# Reading a nanobody interface on a zinc ribbon protein, one swap at a time

The target is a zinc ribbon domain-containing protein from an unclassified Spiroplasma. Zinc ribbons are small folds in which a metal ion typically helps hold the loops in place. The binder, a nanobody, covered a surface made of two parts: a loop with exposed aromatic and polar side chains, and a neighboring helix carrying acidic, greasy and basic ones. Every structure here was computed, and every verdict on binding is a forecast from a modelled interface, not a measurement.

Target sequence: MSDGNKNYKKCQSCALAINNDKNRGTNEDGTLSAKYCWHCYKNGQFTQPNINCDEMQQISFSFFKKQHPIKAFFFRKSYFKAIAKLSRWMDKNK

Starting nanobody: EVQLVESGGGLVQAGGSLRLSCVASGITVEDSLLAWYRQPPGNERDWVATIVEDLLVYADSVKGRFTVSRDNAKNTLYLQMNSLEPEDTATYYCWDDYNRIWGQGTLVTVSS

In silico complex, binder last:
Amino acid sequence: MSDGNKNYKKCQSCALAINNDKNRGTNEDGTLSAKYCWHCYKNGQFTQPNINCDEMQQISFSFFKKQHPIKAFFFRKSYFKAIAKLSRWMDKNK
Amino acid sequence: EVQLVESGGGLVQAGGSLRLSCVASGITVEDSLLAWYRQPPGNERDWVATIVEDLLVYADSVKGRFTVSRDNAKNTLYLQMNSLEPEDTATYYCWDDYNRIWGQGTLVTVSS
Repeated sequence: MSDGNKNYKKCQSCALAINNDKNRGTNEDGTLSAKYCWHCYKNGQFTQPNINCDEMQQISFSFFKKQHPIKAFFFRKSYFKAIAKLSRWMDKNK
Repeated sequence: EVQLVESGGGLVQAGGSLRLSCVASGITVEDSLLAWYRQPPGNERDWVATIVEDLLVYADSVKGRFTVSRDNAKNTLYLQMNSLEPEDTATYYCWDDYNRIWGQGTLVTVSS
């Protein structure tokens, strides 16, 4: 199983697309994060470290709703479930 | 053009209160994802609070002491700071997440 240094296509905190390197966050050593976007992760730290999954679901959905209002109208529950499955929220040690 | 202008900072004694204002132009605060951050002297910028729609989220260090609110008629975001401690000394910044714009900051100094 080759899951180590896998580059994710979306931020594992907020679901922002990060297949474009300019959207990636940074690790403590300055290299680009494989998992997180620039908004959520800087210098090896989460920018909002004590936010919980429920709060991130609401914040991320508000951004999604602004970009895709028709999809947001129909897919709120699915969007929230997708956020909850991101690795930040399923792994207490990451 | 989006602009955020903070004001209300100053010198206050420990235990005191201040209200900071962030006047916005080019956006509507009611429809925006906004936040307060602060940068203590010689340190990195720390998150303080986020507001979007009816959701308010606070950093643990300020819960119960700080309150965020909006005045939609004045297009202004507020930070009410109570029970101030010397550790709250920082430059406070307003942040617009959608447009990725910072304000210029307002300095709060809490003396013992």

Residues are numbered sequentially along each chain as shown. In the starting model, the binder's second loop, CDR2, lay along target helix residues E55, Q58, I59 and K65 and reached loop residue N50. CDR3 met W38 and H39 in the loop and S62, F63 and K66 on the helix. This starting design was the first parent, the design each candidate was compared with.

## The CDR2 edge: K65 and E55

The first candidate was E53D. Binder residue E53, in CDR2, formed a salt bridge with target K65. Binding strength for the E53D variant was predicted to be far lower than for the parent. The model gave no reliable placement, so no new contacts can be read. Aspartate keeps the negative charge on a shorter side chain, so reach toward K65 may have been the problem.

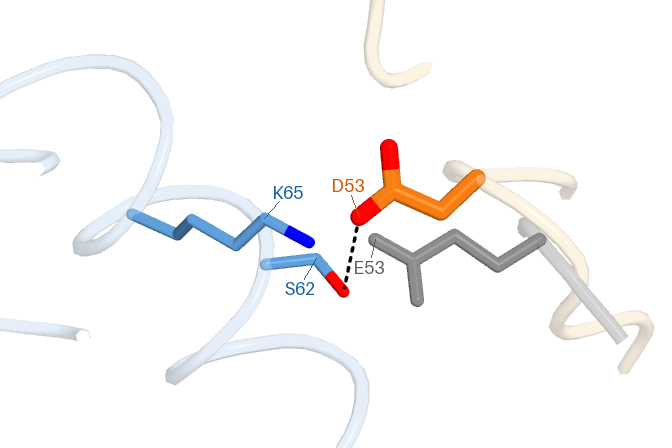
Close-up of E53D near target residues S62 and K65, with the old side chain in gray, the new one in orange and the target in blue. In every panel, a dashed line is a polar contact in that particular model; the text follows the consensus of the predictions, so the two can differ.

The next candidate, E53G, changed the same residue, still a glutamate bound to K65 in the parent. The binder with E53G was predicted to underperform the parent by a wide margin. Again the model offered no trustworthy pose. Glycine has no side chain to carry a charge, so losing the partner for K65 is a likely contributor.

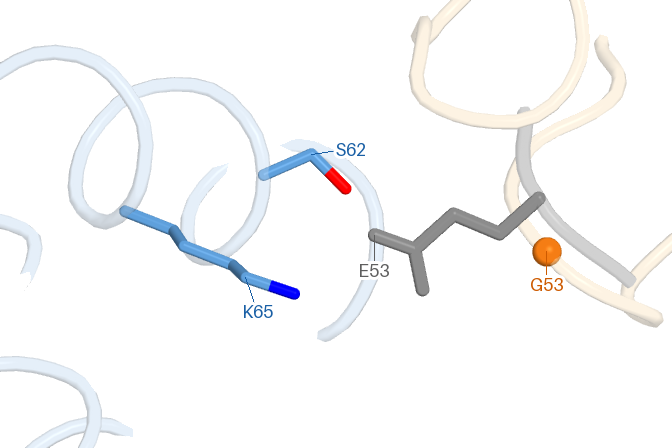
Close-up of E53G near target residues S62 and K65.

V57A moved along CDR2 to a valine resting against target E55. V57A, binder against the target: a large predicted regression from the parent. No dependable pose came with it. Alanine is smaller and offers less surface to E55, which may have weakened this edge, though that alone hardly accounts for so large a drop.

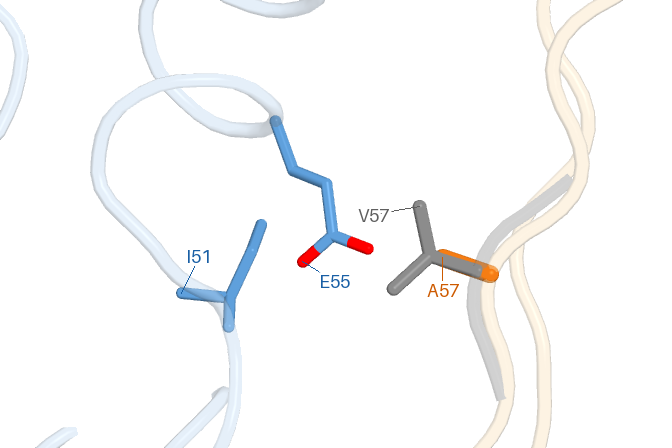
Close-up of V57A, laid onto the earlier design's pose, near target residues I51 and E55.

## CDR3 and CDR1 around W38 and the helix

R100V turned to CDR3, where R100 lay against the ring of target W38. Binding strength for the R100V variant was expected to be much lower than for the parent. The interface could not be placed with confidence. Valine is shorter and uncharged, so it probably gives up much of the arginine's contact with the aromatic ring.

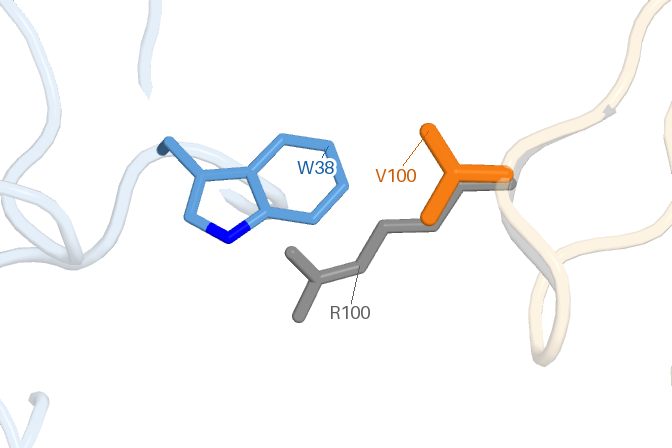
Close-up of R100V, laid onto the earlier design's pose, near target residue W38.

L33S fell in CDR1, where L33 made only slight contact with target I59 and S62. The binder with L33S was predicted to outbind the parent, and S33 was carried forward. The new serine still made just a faint contact with S62. Its small, polar side chain may suit this spot better than leucine, but the contacts do not show why.

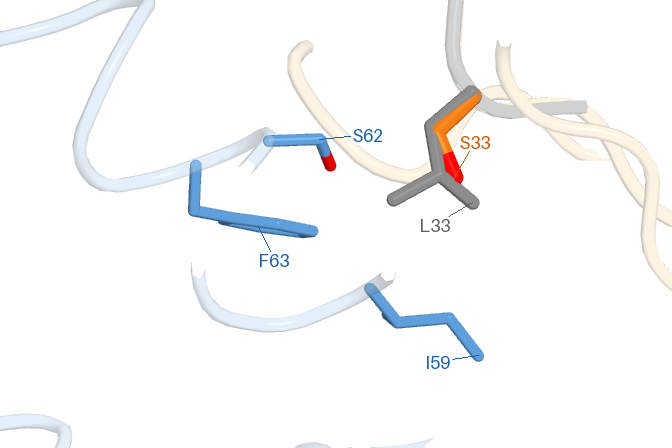
Close-up of L33S near target residues I59, S62 and F63.

W95T, made on the parent with S33, replaced a CDR3 tryptophan that sat against target W38. W95T, binder against the target: a predicted improvement on the parent, so T95 was kept too. T95 itself held no steady contact. Elsewhere, T50 now met I59, D97 gained contact with H39, and R100's side chain hydrogen-bonded to the backbone of K22, while Y98 lost its contacts with S62 and K66. Removing the bulky ring may have let neighboring residues settle differently.

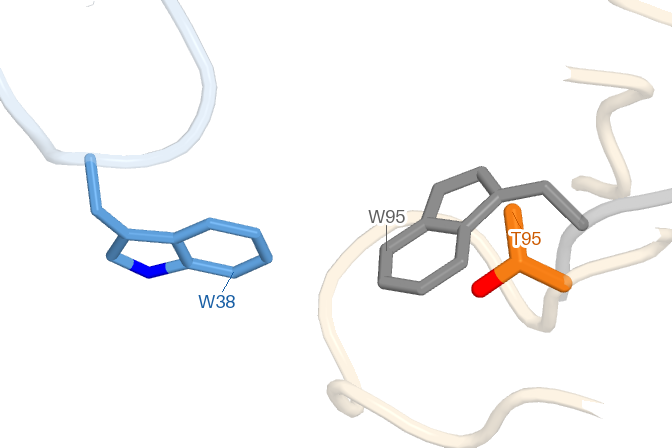
Close-up of W95T near target residue W38.

S32W came next, at a CDR1 serine lightly touching target K66. Binding strength for the S32W variant was predicted to be lower than for the parent. W32 touched K66 no more firmly. S33 gained a hydrogen bond to S62, and Y98 and N99 moved onto W38, but D97 lost H39 and R100 lost the K22 backbone. The large ring may have disturbed the CDR3 arrangement without earning a contact of its own.

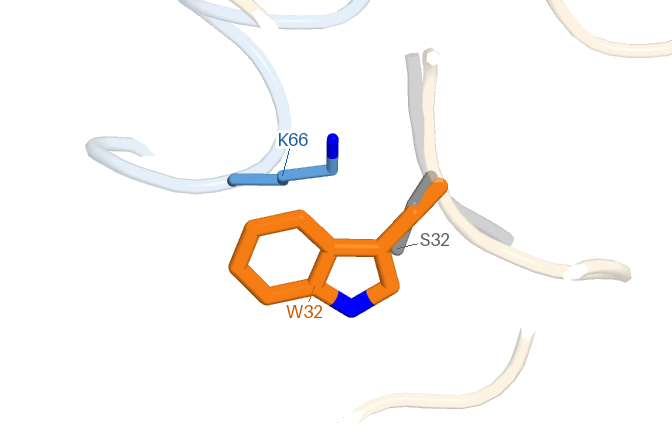
Close-up of S32W near target residue K66.

## CDR2 and CDR1 against the helix

V57A returned, this time on the parent carrying S33 and T95, where V57 again rested on E55. The binder with V57A was predicted to match the parent, which stayed unchanged. A57 kept the contact with E55, and V52 added one with Q58. The same swap had looked far worse in the starting design, so its effect seems to depend on the surrounding residues; the contacts do not say how.

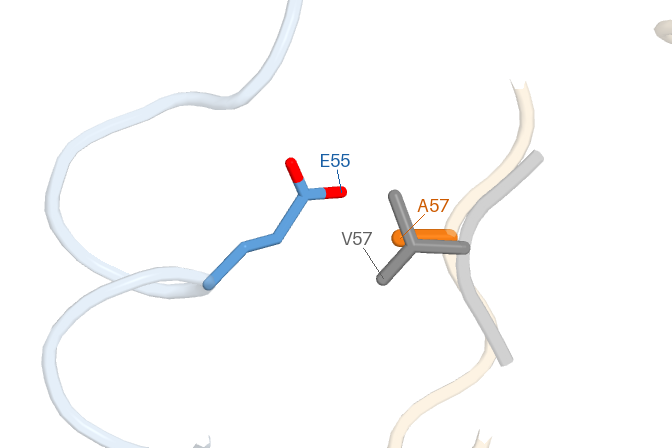
Close-up of V57A near target residue E55.

S33W revisited the CDR1 position where serine lightly touched I59 and S62. S33W, binder against the target: a large predicted regression from the parent. No reliable pose was found. Tryptophan is far bulkier than serine, and probably too large for this place beside the helix.

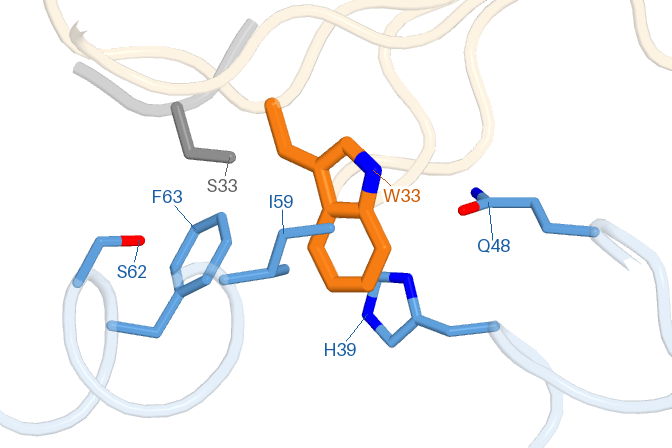
Close-up of S33W near target residues H39, Q48, I59, S62 and F63.

## The H39 pocket and its neighbors

D97E tested a CDR3 aspartate that hydrogen-bonded to target H39 and lay against it. Binding strength for the D97E variant was expected to be lower than for the parent. E97 kept both interactions and added F63, while Y98 reached K66. In exchange, V52 lost I59 and R100 lost the K22 backbone. With the charge unchanged, the extra length of glutamate is the likelier cause.

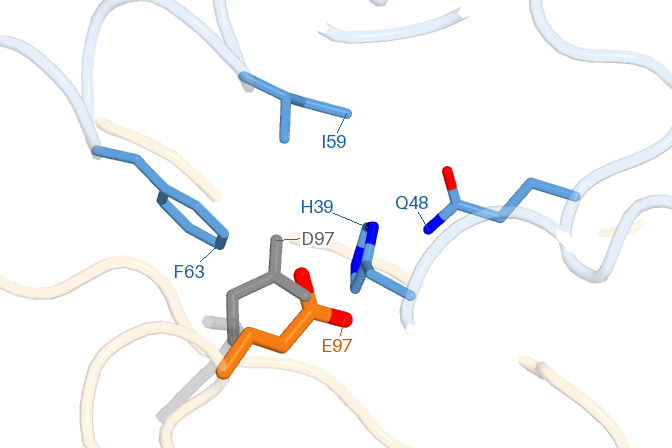
Close-up of D97E near target residues H39, Q48, I59 and F63.

Y98R changed the adjacent CDR3 tyrosine, which touched target C14, L16, H39 and F63 and hydrogen-bonded to H39. The binder with Y98R was predicted to underperform the parent by a wide margin. R98 held only F63. N99 picked up W38 and a hydrogen bond to H39, but D97 lost H39 and R100 lost the K22 backbone. A charged, non-aromatic chain seems a poor substitute for tyrosine's ring among these residues.

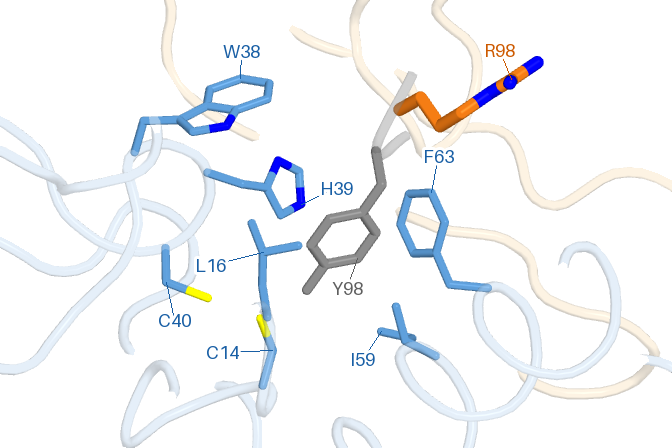
Close-up of Y98R near target residues C14, L16, W38, H39, C40, I59 and F63.

T50E affected a CDR2 threonine lying against target I59. T50E, binder against the target: a large predicted regression from the parent. E50 stayed on I59 and gained a hydrogen bond to Q48, while binder E44 lost its salt bridge with target K42. Placing a larger, charged side chain beside greasy I59 may be costly, though these contacts do not fully explain the drop.

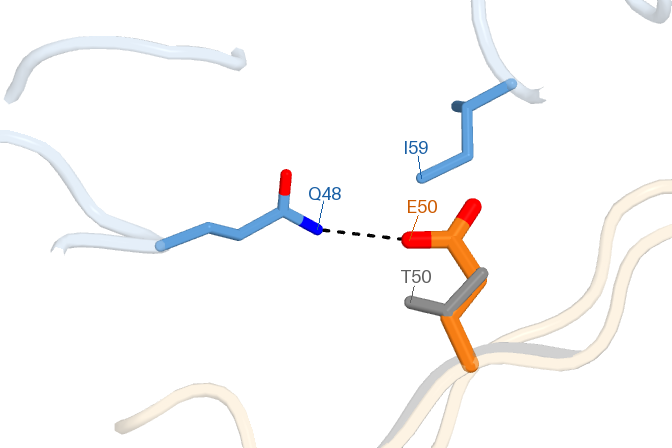
Close-up of T50E near target residues Q48 and I59.

D97R returned to the aspartate paired with H39. Binding strength for the D97R variant was predicted to be far lower than for the parent. R97 still lay against H39 but lost the hydrogen bond. The swap reverses the charge and adds length, and either could plausibly hurt here.

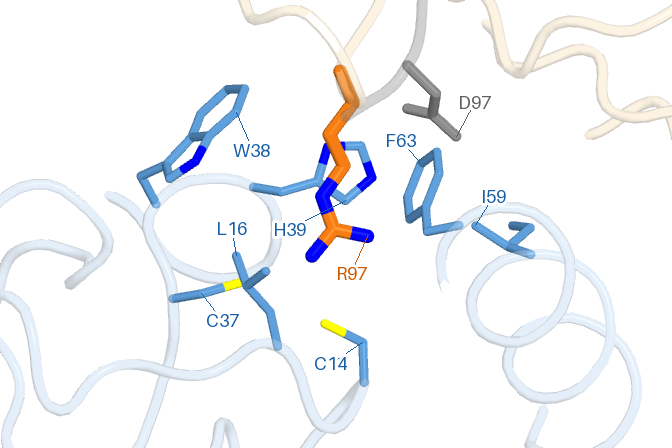
Close-up of D97R near target residues C14, L16, C37, W38, H39, I59 and F63.

Y98L gave the tyrosine position a greasy, non-aromatic side chain in place of the ring that touched C14, L16, H39 and F63. The binder with Y98L was predicted to fall far short of the parent. L98 kept only F63. S33 gained a hydrogen bond to S62, but E44 lost K42, T50 lost I59, and D97 no longer lay against H39. Leucine lacks both the ring and the hydroxyl, so greasiness alone was probably not enough.

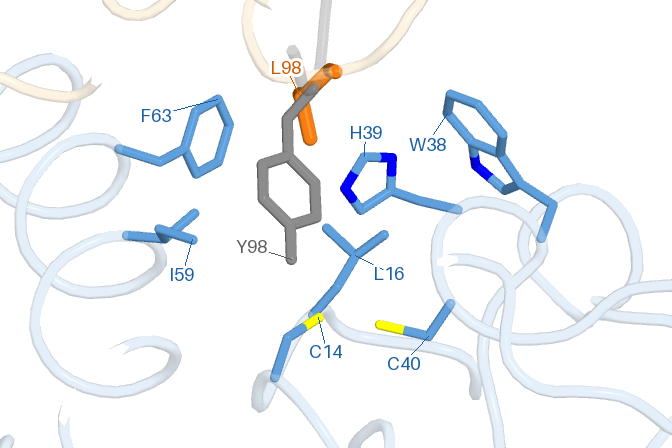
Close-up of Y98L near target residues C14, L16, W38, H39, C40, I59 and F63.

## CDR2 shape, and H39 once more

L55I exchanged a CDR2 leucine, resting on target E55 and Q58, for its isomer. L55I, binder against the target: a large predicted regression from the parent. The model found no dependable placement. The two side chains match in size and polarity, so the difference in branching, and hence in shape, is the likely reason.

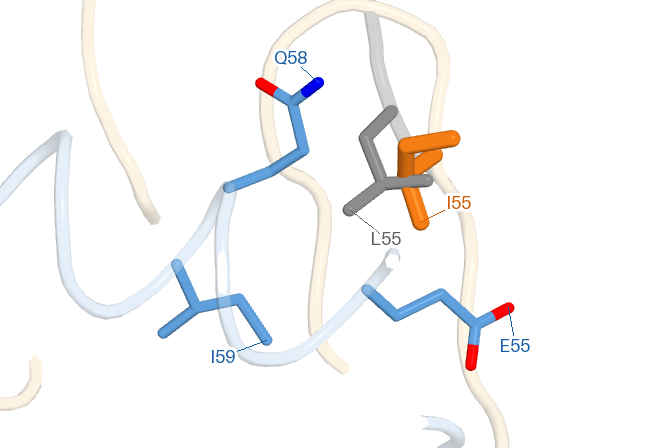
Close-up of L55I near target residues E55, Q58 and I59.

A59V enlarged a CDR2 alanine that only grazed target N50. Binding strength for the A59V variant was predicted to be higher than for the parent, and V59 joined S33 and T95 in the new parent. V59 grazed N50 just as lightly, so the listed contacts leave the gain unexplained.

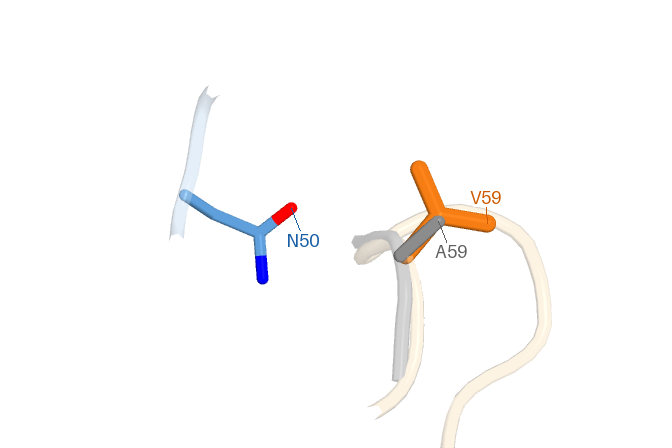
Close-up of A59V near target residue N50.

D97I, on this new parent, replaced the aspartate still bonded to H39. The binder with D97I was predicted to underperform the parent. I97 touched W38, H39 and F63, and Y37 gained W38 and a hydrogen bond to H39. Yet V57 lost E55, the Y58 backbone lost its hydrogen bond to N50, and D60 no longer lay against N50. Isoleucine cannot replace the aspartate's own charge or hydrogen bond, which fits the decline.

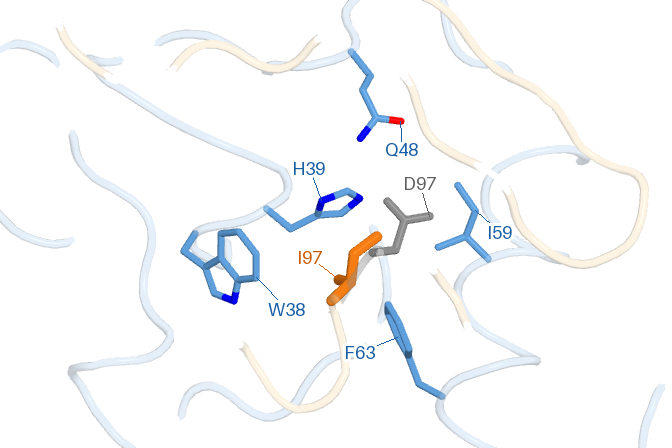
Close-up of D97I near target residues W38, H39, Q48, I59 and F63.

V57R put a long, positive side chain at the valine facing E55. V57R, binder against the target: a large predicted regression from the parent. R57 formed a salt bridge with E55, hydrogen-bonded to Q48 and touched I51; E44 and the R45 backbone also met K42. Meanwhile L55 lost Q58, and Y58 and D60 lost their hydrogen bonds to N50. The larger side chain may have gained its own contacts at its neighbors' expense.

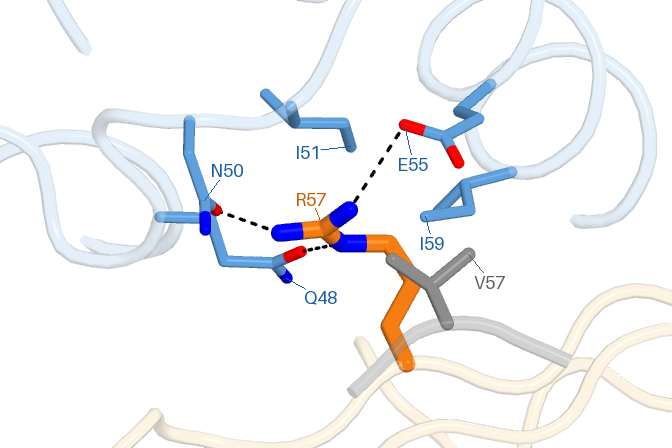
Close-up of V57R near target residues Q48, N50, I51, E55 and I59.

## What this surface wants from a binder

The best design overall was the parent carrying L33S, W95T and A59V, predicted to bind far more strongly than the start.

Final nanobody: EVQLVESGGGLVQAGGSLRLSCVASGITVEDSSLAWYRQPPGNERDWVATIVEDLLVYVDSVKGRFTVSRDNAKNTLYLQMNSLEPEDTATYYCTDDYNRIWGQGTLVTVSS

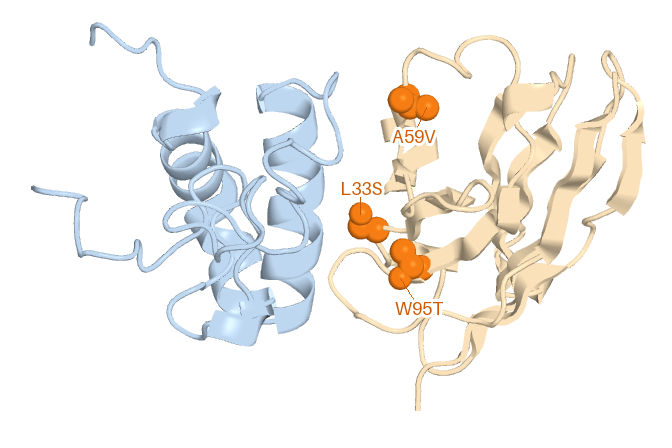
The whole final complex, with the target in pale blue, the binder in pale orange and the side chains that differ from the start as orange spheres.

The predictions favor a binder that meets the H39 loop with two specific CDR3 side chains. At 97 they favor a short acid: lengthening it, reversing its charge or making it greasy all looked worse. At 98 they favor tyrosine, whose ring reaches C14, L16, H39 and F63; neither arginine nor leucine held that set. Arginine at 100 appears valuable against W38, though only valine was tried in its place.

Along the helix, they favor glutamate at 53 to pair with K65, and leucine at 55 against E55 and Q58. Position 57 is best kept small and greasy: valine is the safer choice, since alanine's result changed with its surroundings, and arginine looked poor despite its salt bridge. Threonine at 50 was favored over glutamate.

At 33, small, polar serine was favored over both leucine and tryptophan, and at 32 serine was favored over tryptophan. Threonine at 95 and valine at 59 each brought a predicted gain without a firm contact of its own.

The main things to avoid are bulky rings at 32 and 33, and swaps at 97 or 98 that give up the bonds to H39. A new contact is also no guarantee: several candidates gained some and were still predicted to bind less well.